Student: The target is a periplasmic heavy metal sensor from Bacteroidota.

Target sequence: MKNIFITIYLIVATFYLTNAQGPHHHGNYEQLKAQKVAFITERLDLTPNEAQLFWPLYNELEKKIDALKDDRRSLKQVCGKELESSTMSDKEIEVIADNFVKGQLQEAKLLEEYHLKFKKILPPRKILLLYHTENEFKRHLLHQIKGGGGKGHGANIGGVE

Starting minibinder: SEKEIIEAQIDVINDQMQDIHDQQTALLKAEGKKQGIDVDKLTDDDDLEWLIVEQMPEDFQKYMALYHRYVRLDRERNRLRRLL

Computed backbone of the complex, before any changes:
């Protein structure tokens, strides 16, 4: 019993020590998040009281959104493999299709939940500015490669100029 | 005139921002080609972000350096536009 626990702890500790330097992917993600925080900070001009209440909520939301995005990417990978090779039963395919729809609903509900929380701590103008700033950050980072029309992502209000 | 000077400064900034955009686009297309991905057909922003963060480990720092220059230029351009 004790020898098993010691072995498990040694394996886990070795894993963390070998990953302590962090792969480039992990560090890149944290760097990107830091840039997003800096971009929002510059544009929202939050008071100290607003910032104290806002950032914990925003960071909590971002963590939950990231988890949903990871799930969606995993579903896309599974879907792509099935469409190429047709290895699943109809019942398994139905579950995947259901999960795509459930994932979209989950994200929308999460965004609405946190929007209601933001309404309690920020004036309406700063909430709108937050959503505009997030779209602006994506525009600066991603640079739409096609010269075509705007993205209809709901809260996108800053498409003018 | 002061207005003409400001407008010329904005024109220079627009050219610099276009050059940065072209360089970032080239980095994305080069990485997409390595992965067998046509970047022009990616319509989901989450997939583009994933490409930048997860699939460009060697060019990520170059991409982010270009991003920082782009953001600084955009800030200066907005400041100049407010003077008009």
């Amino acid at each position: 019993m004790k020898n098993i626990f010691i072995t498990i702890y040694l394996i886990v500790a070795t894993f963390y020590l070998t990953n302590a330097q962090g792969p480039h992917h992990h560090g890149n993600y944290e760097q990107l998040k830091a840039q997003k925080v800096a971009f929002i900070t510059e544009r929202l001009d939050l008071t100290p009281n607003e910032a104290q209440l806002f950032w914990p909520l925003y960071n909590e939301l971002e963590k939950k959104i990231d988890a949903l995005k990871d799930d969606r990417r995993s579903l896309k990978q599974v879907c792509g493999k099935e469409l190429e090779s047709s290895t699943m039963s109809d019942k398994e395919i139905e579950v995947i299709a259901d999960n795509f729809v459930k994932g979209q609903l989950q994200e929308a509900k999460l965004l609405e939940e946190y929007h209601l929380k933001f309404k309690k701590i920020l004036p309406p103008r700063k909430i709108l500015l937050l959503y505009h700033t997030e779209n602006e950050f994506k525009r600066h980072l991603l640079h739409q490669i096609k010269g075509g029309g705007g993205k209809g992502h709901g809260a996108n209000i800053g498409g003018v100029e | 005139s002061e207005k003409e000077i400001i407008e010329a400064q904005i024109d220079v900034i627009n050219d610099q921002m276009q050059d940065i955009h072209d360089q970032q686009t080239a980095l994305l297309k080069a990485e997409g080609k390595k992965q067998g991905i046509d970047v022009d057909k990616l319509t989901d922003d989450d997939d583009l972000e994933w490409l930048i963060v997860e699939q460009m480990p060697e060019d990520f720092q170059k991409y982010m350096a270009l991003y920082h220059r782009y953001v600084r230029l955009d800030r200066e351009r907005n400041r100049l536009r407010r003077l008009l």

Tutor: All structures and binding effects here are model predictions, so experiments might show something different.

Student: What happens with E54P and P57I in the binder?

Tutor: E54 rests against the target's H25, while P57 grazes its H24 and N28. The pair is predicted to diminish binding sharply, and no reliable complex emerges. Proline may distort the second helix, and removing P57 may unsettle the start of the third.

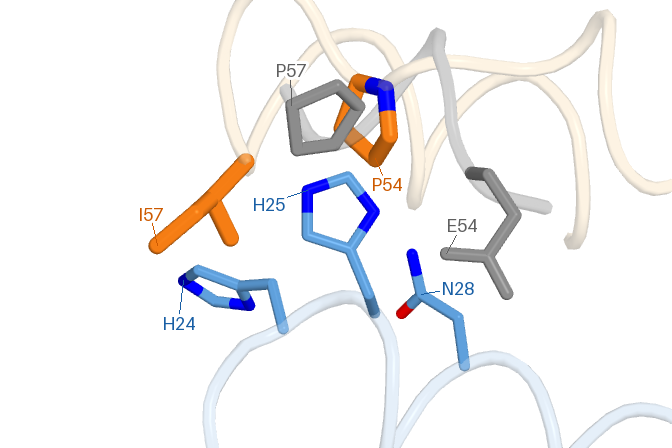
E54P and P57I laid onto the earlier pose near target H24, H25 and N28, with old side chains gray, new ones orange and target residues blue. Throughout, dashed lines are the polar contacts of just the one model drawn; a bond that most other predictions lack is treated as absent in the text.

Student: What about H21Y and Y67F?

Tutor: H21 leans on target H143, and Y67 on target F137, H140 and L141. This candidate is a better predicted binder and becomes the best design so far. Both new rings keep the same partners. Shedding a hydroxyl may suit the largely hydrophobic patch around 67, but either substitution could be responsible.

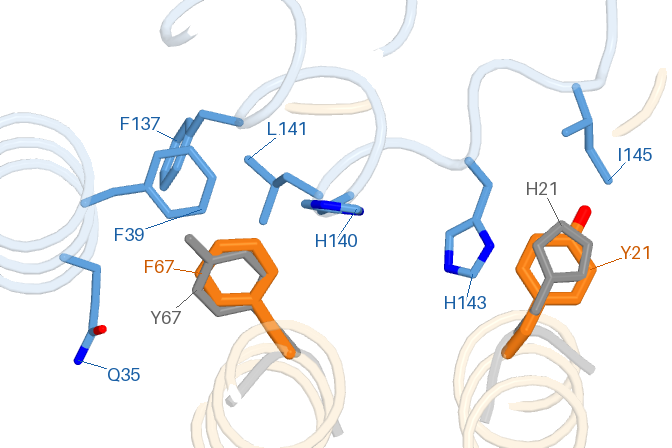
Y67F and H21Y with target F137, H140, L141 and H143.

Student: And adding D46E and R81F?

Tutor: D46 forms salt bridges with target K69 and R72, whereas R81 has no lasting partner. Predicted binding hardly moves, so neither is kept. E46 retains the R72 bridge, loses the one to K69 and nears the target's like-charged E107. F81 also finds no steady partner.

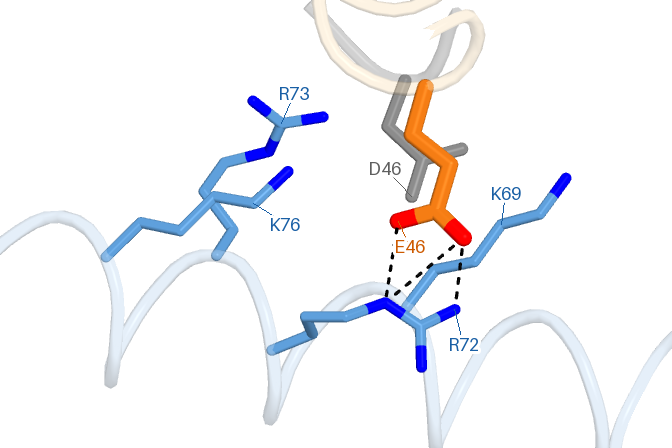
D46E with target K69, R72, R73 and K76.

Student: How do Q24M, L48K and M56I fare?

Tutor: Q24 hydrogen-bonds to target H143, L48 contacts target L142, and M56 brushes target N28. The result is a large predicted loss, with no dependable pose. Methionine gives up the polar amide, and lysine puts charge against a leucine; either could hurt.

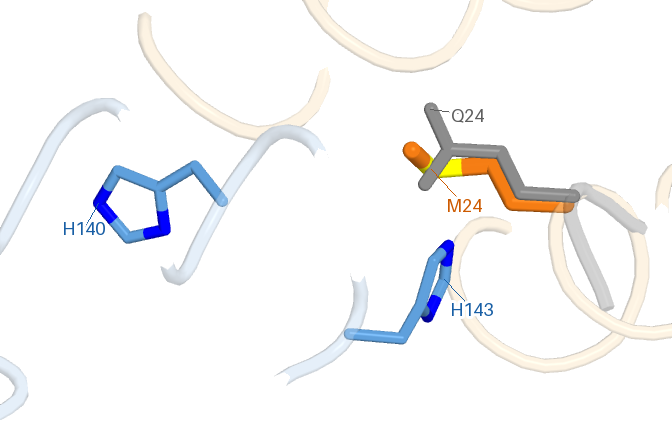
Q24M laid onto the earlier pose beside target H140 and H143.

Student: What of Q24L with L42Y?

Tutor: Q24 has that bond to target H143, and the binder's loop residue L42 makes no regular target contact. Together they are predicted to be very harmful, leaving the binder's placement uncertain. Leucine's side chain cannot hydrogen-bond, so position 24 may need polarity, though L42Y could contribute.

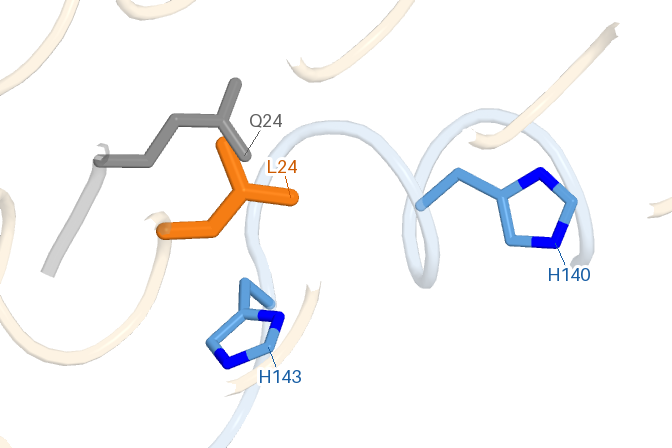
Q24L near target H140 and H143.

Student: Suppose we take W50F, M56N and H68K.

Tutor: W50 lies against target R73, while M56 and H68 only skim target N28 and Q35, respectively. The predicted gain is large, making this the best design so far. The new residues keep those partners, but the binder shifts, bringing I52 onto target L141 and N14 onto target K151. Better overall seating may explain it, with no single substitution earning the credit.

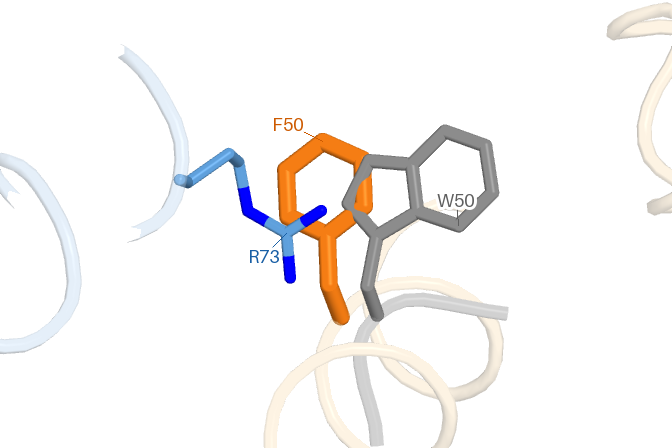
W50F beside target R73.

Student: What do Y63V, F67Q and K68P do?

Tutor: Y63 hydrogen-bonds to the backbone of target L141, F67 nestles among target F39, F137, H140 and L141, and K68 grazes target Q35. This is a far poorer predicted binder, without a convincing pose. Removing both rings probably strips away packing, and proline may kink the third helix.

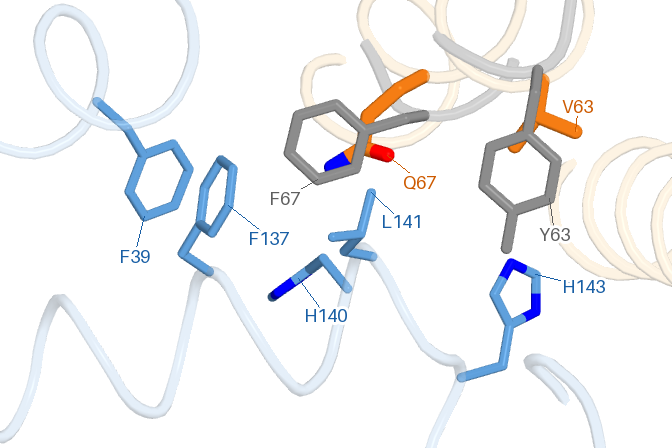
F67Q and Y63V laid onto the earlier pose near target F39, F137, H140 and L141.

Student: How about D15I, V53L and F60R?

Tutor: D15 pairs with target K151. V53 touches target Y29 and L32, and F60 covers target N28, Q31 and L32. These substitutions are predicted to diminish binding greatly. I15 loses the salt bridge, and R60 trades the ring's packing for a hydrogen bond to Q31. L53 still packs well, so the other two look more suspect.

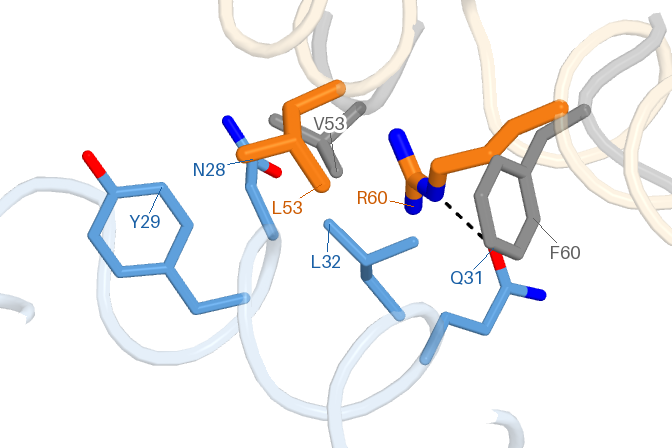
V53L and F60R with target N28, Y29, Q31 and L32.

Student: And V53L with Q55L?

Tutor: Besides V53's packing, both binder residues make backbone hydrogen bonds with target N28. The pair is predicted to boost binding and gives the new best design so far. L53 adds packing against target P23 and N28, and L55 adds a backbone bond with target H25. Leucine's longer reach may fill the site better, and V53L alone seems unlikely to explain the previous loss.

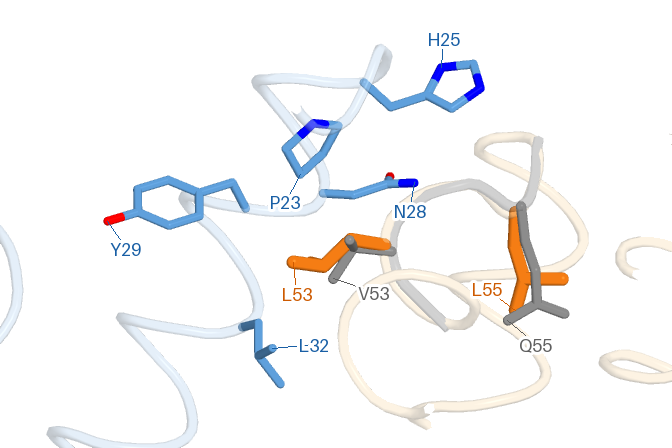
V53L and Q55L with target P23, H25, N28, Y29 and L32.

Student: What comes of Q24H, L42D and R81Y?

Tutor: Q24 bonds to target H143, while L42 and R81 have no steady target partners. The combination is predicted to be helpful and is carried forward. The binder's H24 preserves the hydrogen bond, unlike what methionine or leucine would be expected to do. D42 brushes target K146, and Y81 stays unengaged. The pose shifts, pairing D47 with target R73, although D46 loses its bridge to target K69. The benefit can't be assigned to one substitution.

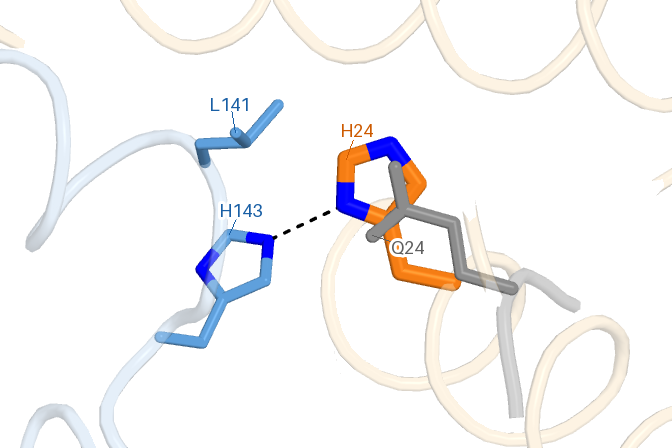
Q24H with target L141 and H143.

Student: What about I37M and F50M?

Tutor: I37 lightly touches target R73, and F50 rests on it. They are predicted to be harmless, but offer no advance and are dropped. M37 loses touch and D47's bridge to R73 disappears, yet M50 still packs there, suggesting that a ring is optional.

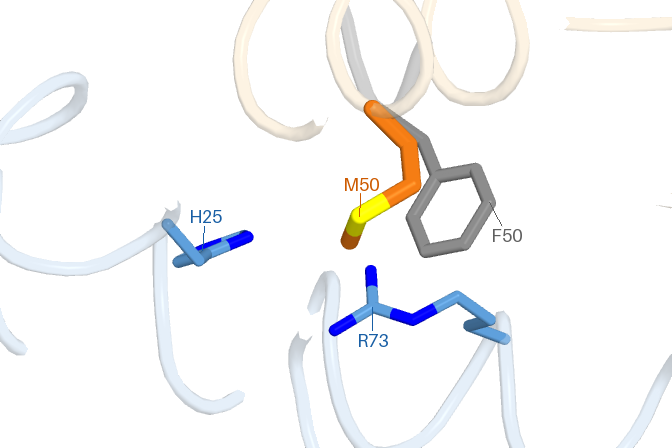
F50M with target H25 and R73.

Student: And D46E alongside K68I?

Tutor: D46 bridges to target R72, and K68 skims target Q35. Predicted binding stays about level, so the best design so far stands. In a shifted pose, E46 keeps the bridge and I68 settles against Q35. Either acid seems adequate at 46.

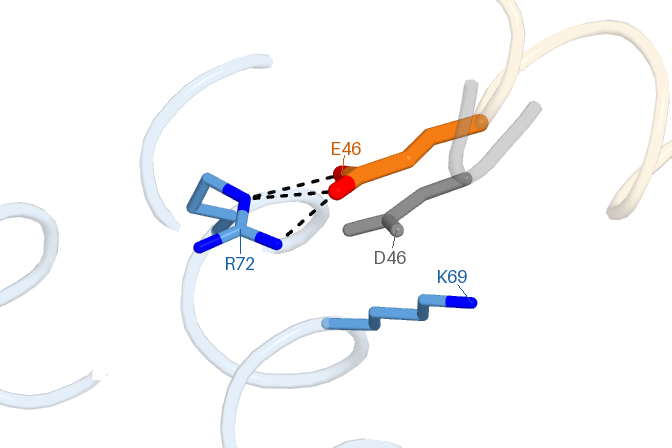
D46E near target K69 and R72.

Student: What happens with F50W and K68Q?

Tutor: F50 sits on target R73, with K68 at the fringe of target Q35. There is no clear predicted change, and neither is kept. W50 also reaches target Q21 and H25, and Q68 hydrogen-bonds to Q35, so extra contacts need not pay. This also hints that W50F did not drive the earlier gain.

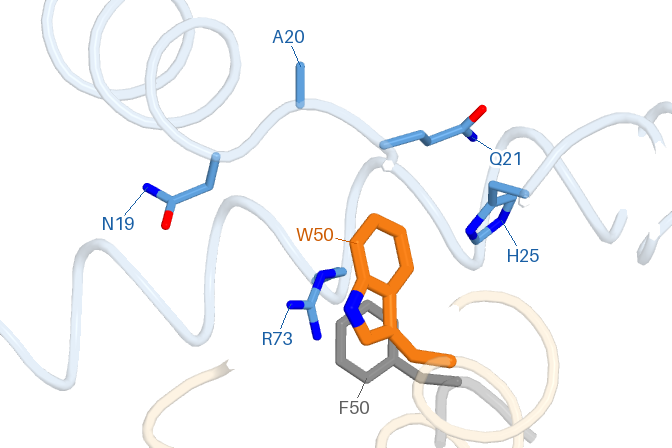
F50W with target Q21, H25 and R73.

Student: How do F50Y, L53E and F67V do?

Tutor: F50 contacts target R73, L53 lies across target N28, Y29 and L32, and F67 fills the patch by target F137. The predicted loss is large. The pose moves, and although Y50 still meets R73, E53 retains only its backbone bond and V67 makes just glancing contact. Lost hydrophobic packing at 53 and 67 is the likely cause.

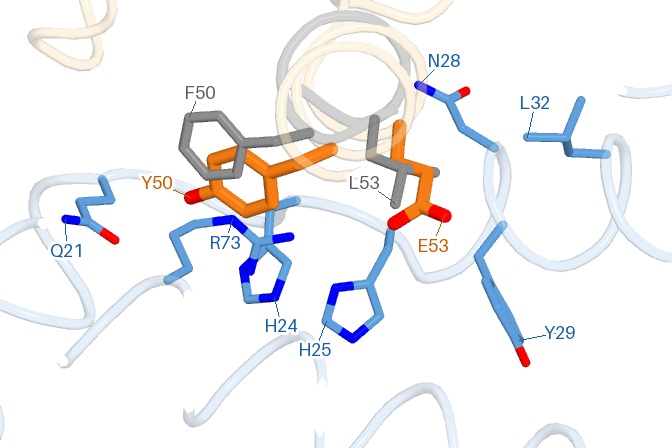
L53E and F50Y with target N28, Y29, L32 and R73.

Student: And D46Q, F50E and F60T?

Tutor: D46 pairs with target R72, F50 leans on target R73, and F60 spans target N28, Q31 and L32. This candidate is a much poorer predicted binder. Q46 forfeits its salt bridge, and E50 gains one to R73 while D47 loses its own. T60 and L53 both end up off L32, so uncovering that leucine may be costly.

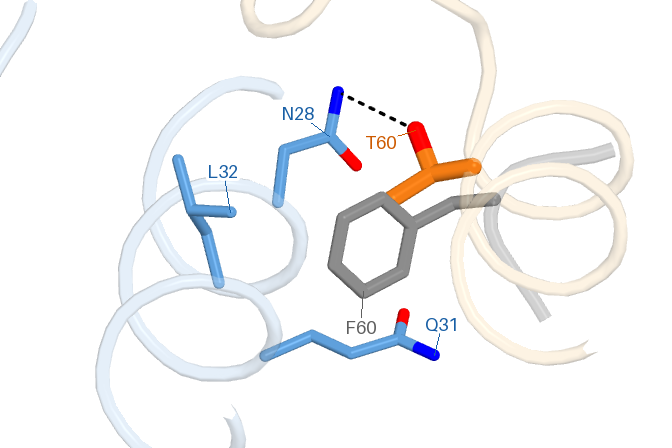
F60T with target N28, Q31 and L32.

Student: What of M17S, L55N and F67T?

Tutor: M17 brushes target N156, L55 makes a backbone bond with target N28, and F67 occupies its hydrophobic patch. The set is predicted to be very harmful, yielding no trustworthy complex. Threonine is probably too small and polar to replace the ring, though the other substitutions may matter too.

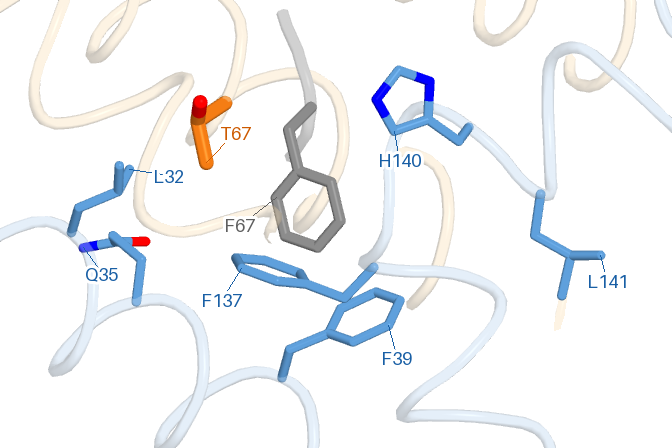
F67T with target F39, F137, H140 and L141.

Student: How about I20V, D46N and L55K?

Tutor: I20 grazes target H143, D46 bridges to target R72, and L55 bonds through its backbone to target N28. Predicted binding drops steeply, and no pose is well supported. Asparagine removes an acid facing a basic surface, and lysine adds positive charge. That may be unfavorable, but the cause remains uncertain.

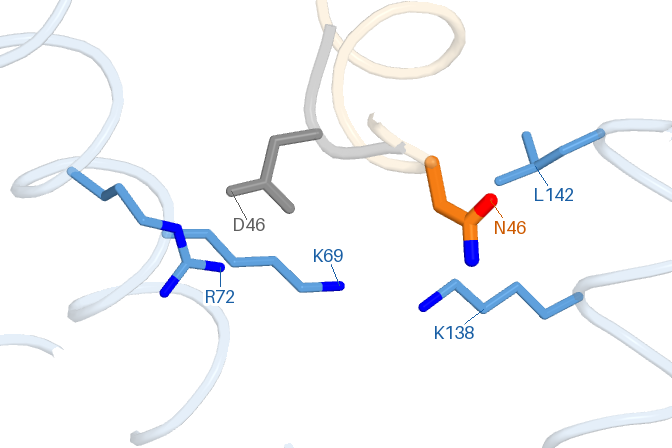
D46N laid onto the earlier pose near target K69 and R72.

Student: And L28N with F67Q?

Tutor: The binder's L28 just reaches target I145, while F67 contacts target F39, F137, H140 and L141. The pair is predicted to diminish binding and is not kept. The binder's N28 loses touch, and Q67 packs only against L141. Since L28 offered little contact, the missing ring is the likelier reason.

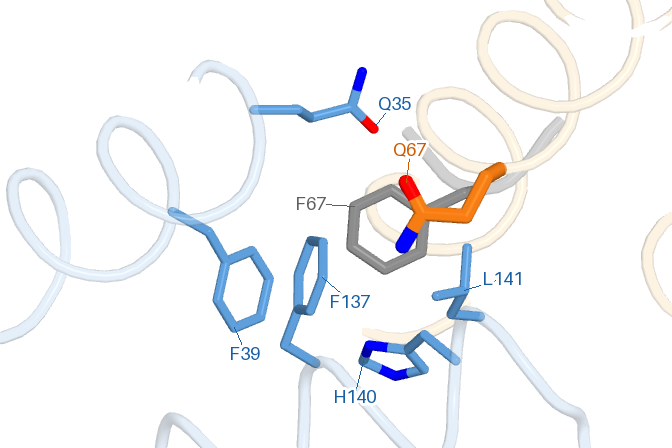
F67Q with target F39, F137, H140 and L141.

Student: Which design is best overall?

Tutor: The one carrying H21Y, Q24H, L42D, W50F, V53L, Q55L, M56N, Y67F, H68K and R81Y. It is a far better predicted binder than the start, with a confidently modelled interface.

Final sequence: SEKEIIEAQIDVINDQMQDIYDQHTALLKAEGKKQGIDVDKDTDDDDLEFLILELNPEDFQKYMALFKRYVRLDRERNRLYRLL

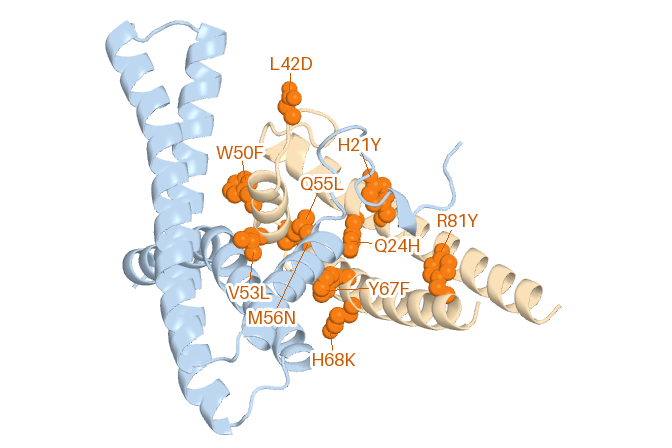
The whole final complex, with the target pale blue, the binder pale orange and side chains that differ from the start as orange spheres.

Student: What does this target want from a binder?

Tutor: The predictions favor hydrophobic packing: an aromatic ring at binder position 67 against target F39, F137, H140 and L141, plus F60 and L53 around target L32. Y63 and M64 add contact with target L141. They also favor a hydrogen-bonding side chain at binder position 24 for target H143, and acids at 44, 46, 47 and 49 facing target K69, R72, R73 and K76. Position 50 accepts several large, nonpolar side chains, and 68 tolerates varied chemistry.

They argue against small or polar replacements at 60 and 67, charge at 53, neutralizing 46, and new prolines in the helices. Because these substitutions came in groups, each preference is an inference, best supported where it recurs, as at 67.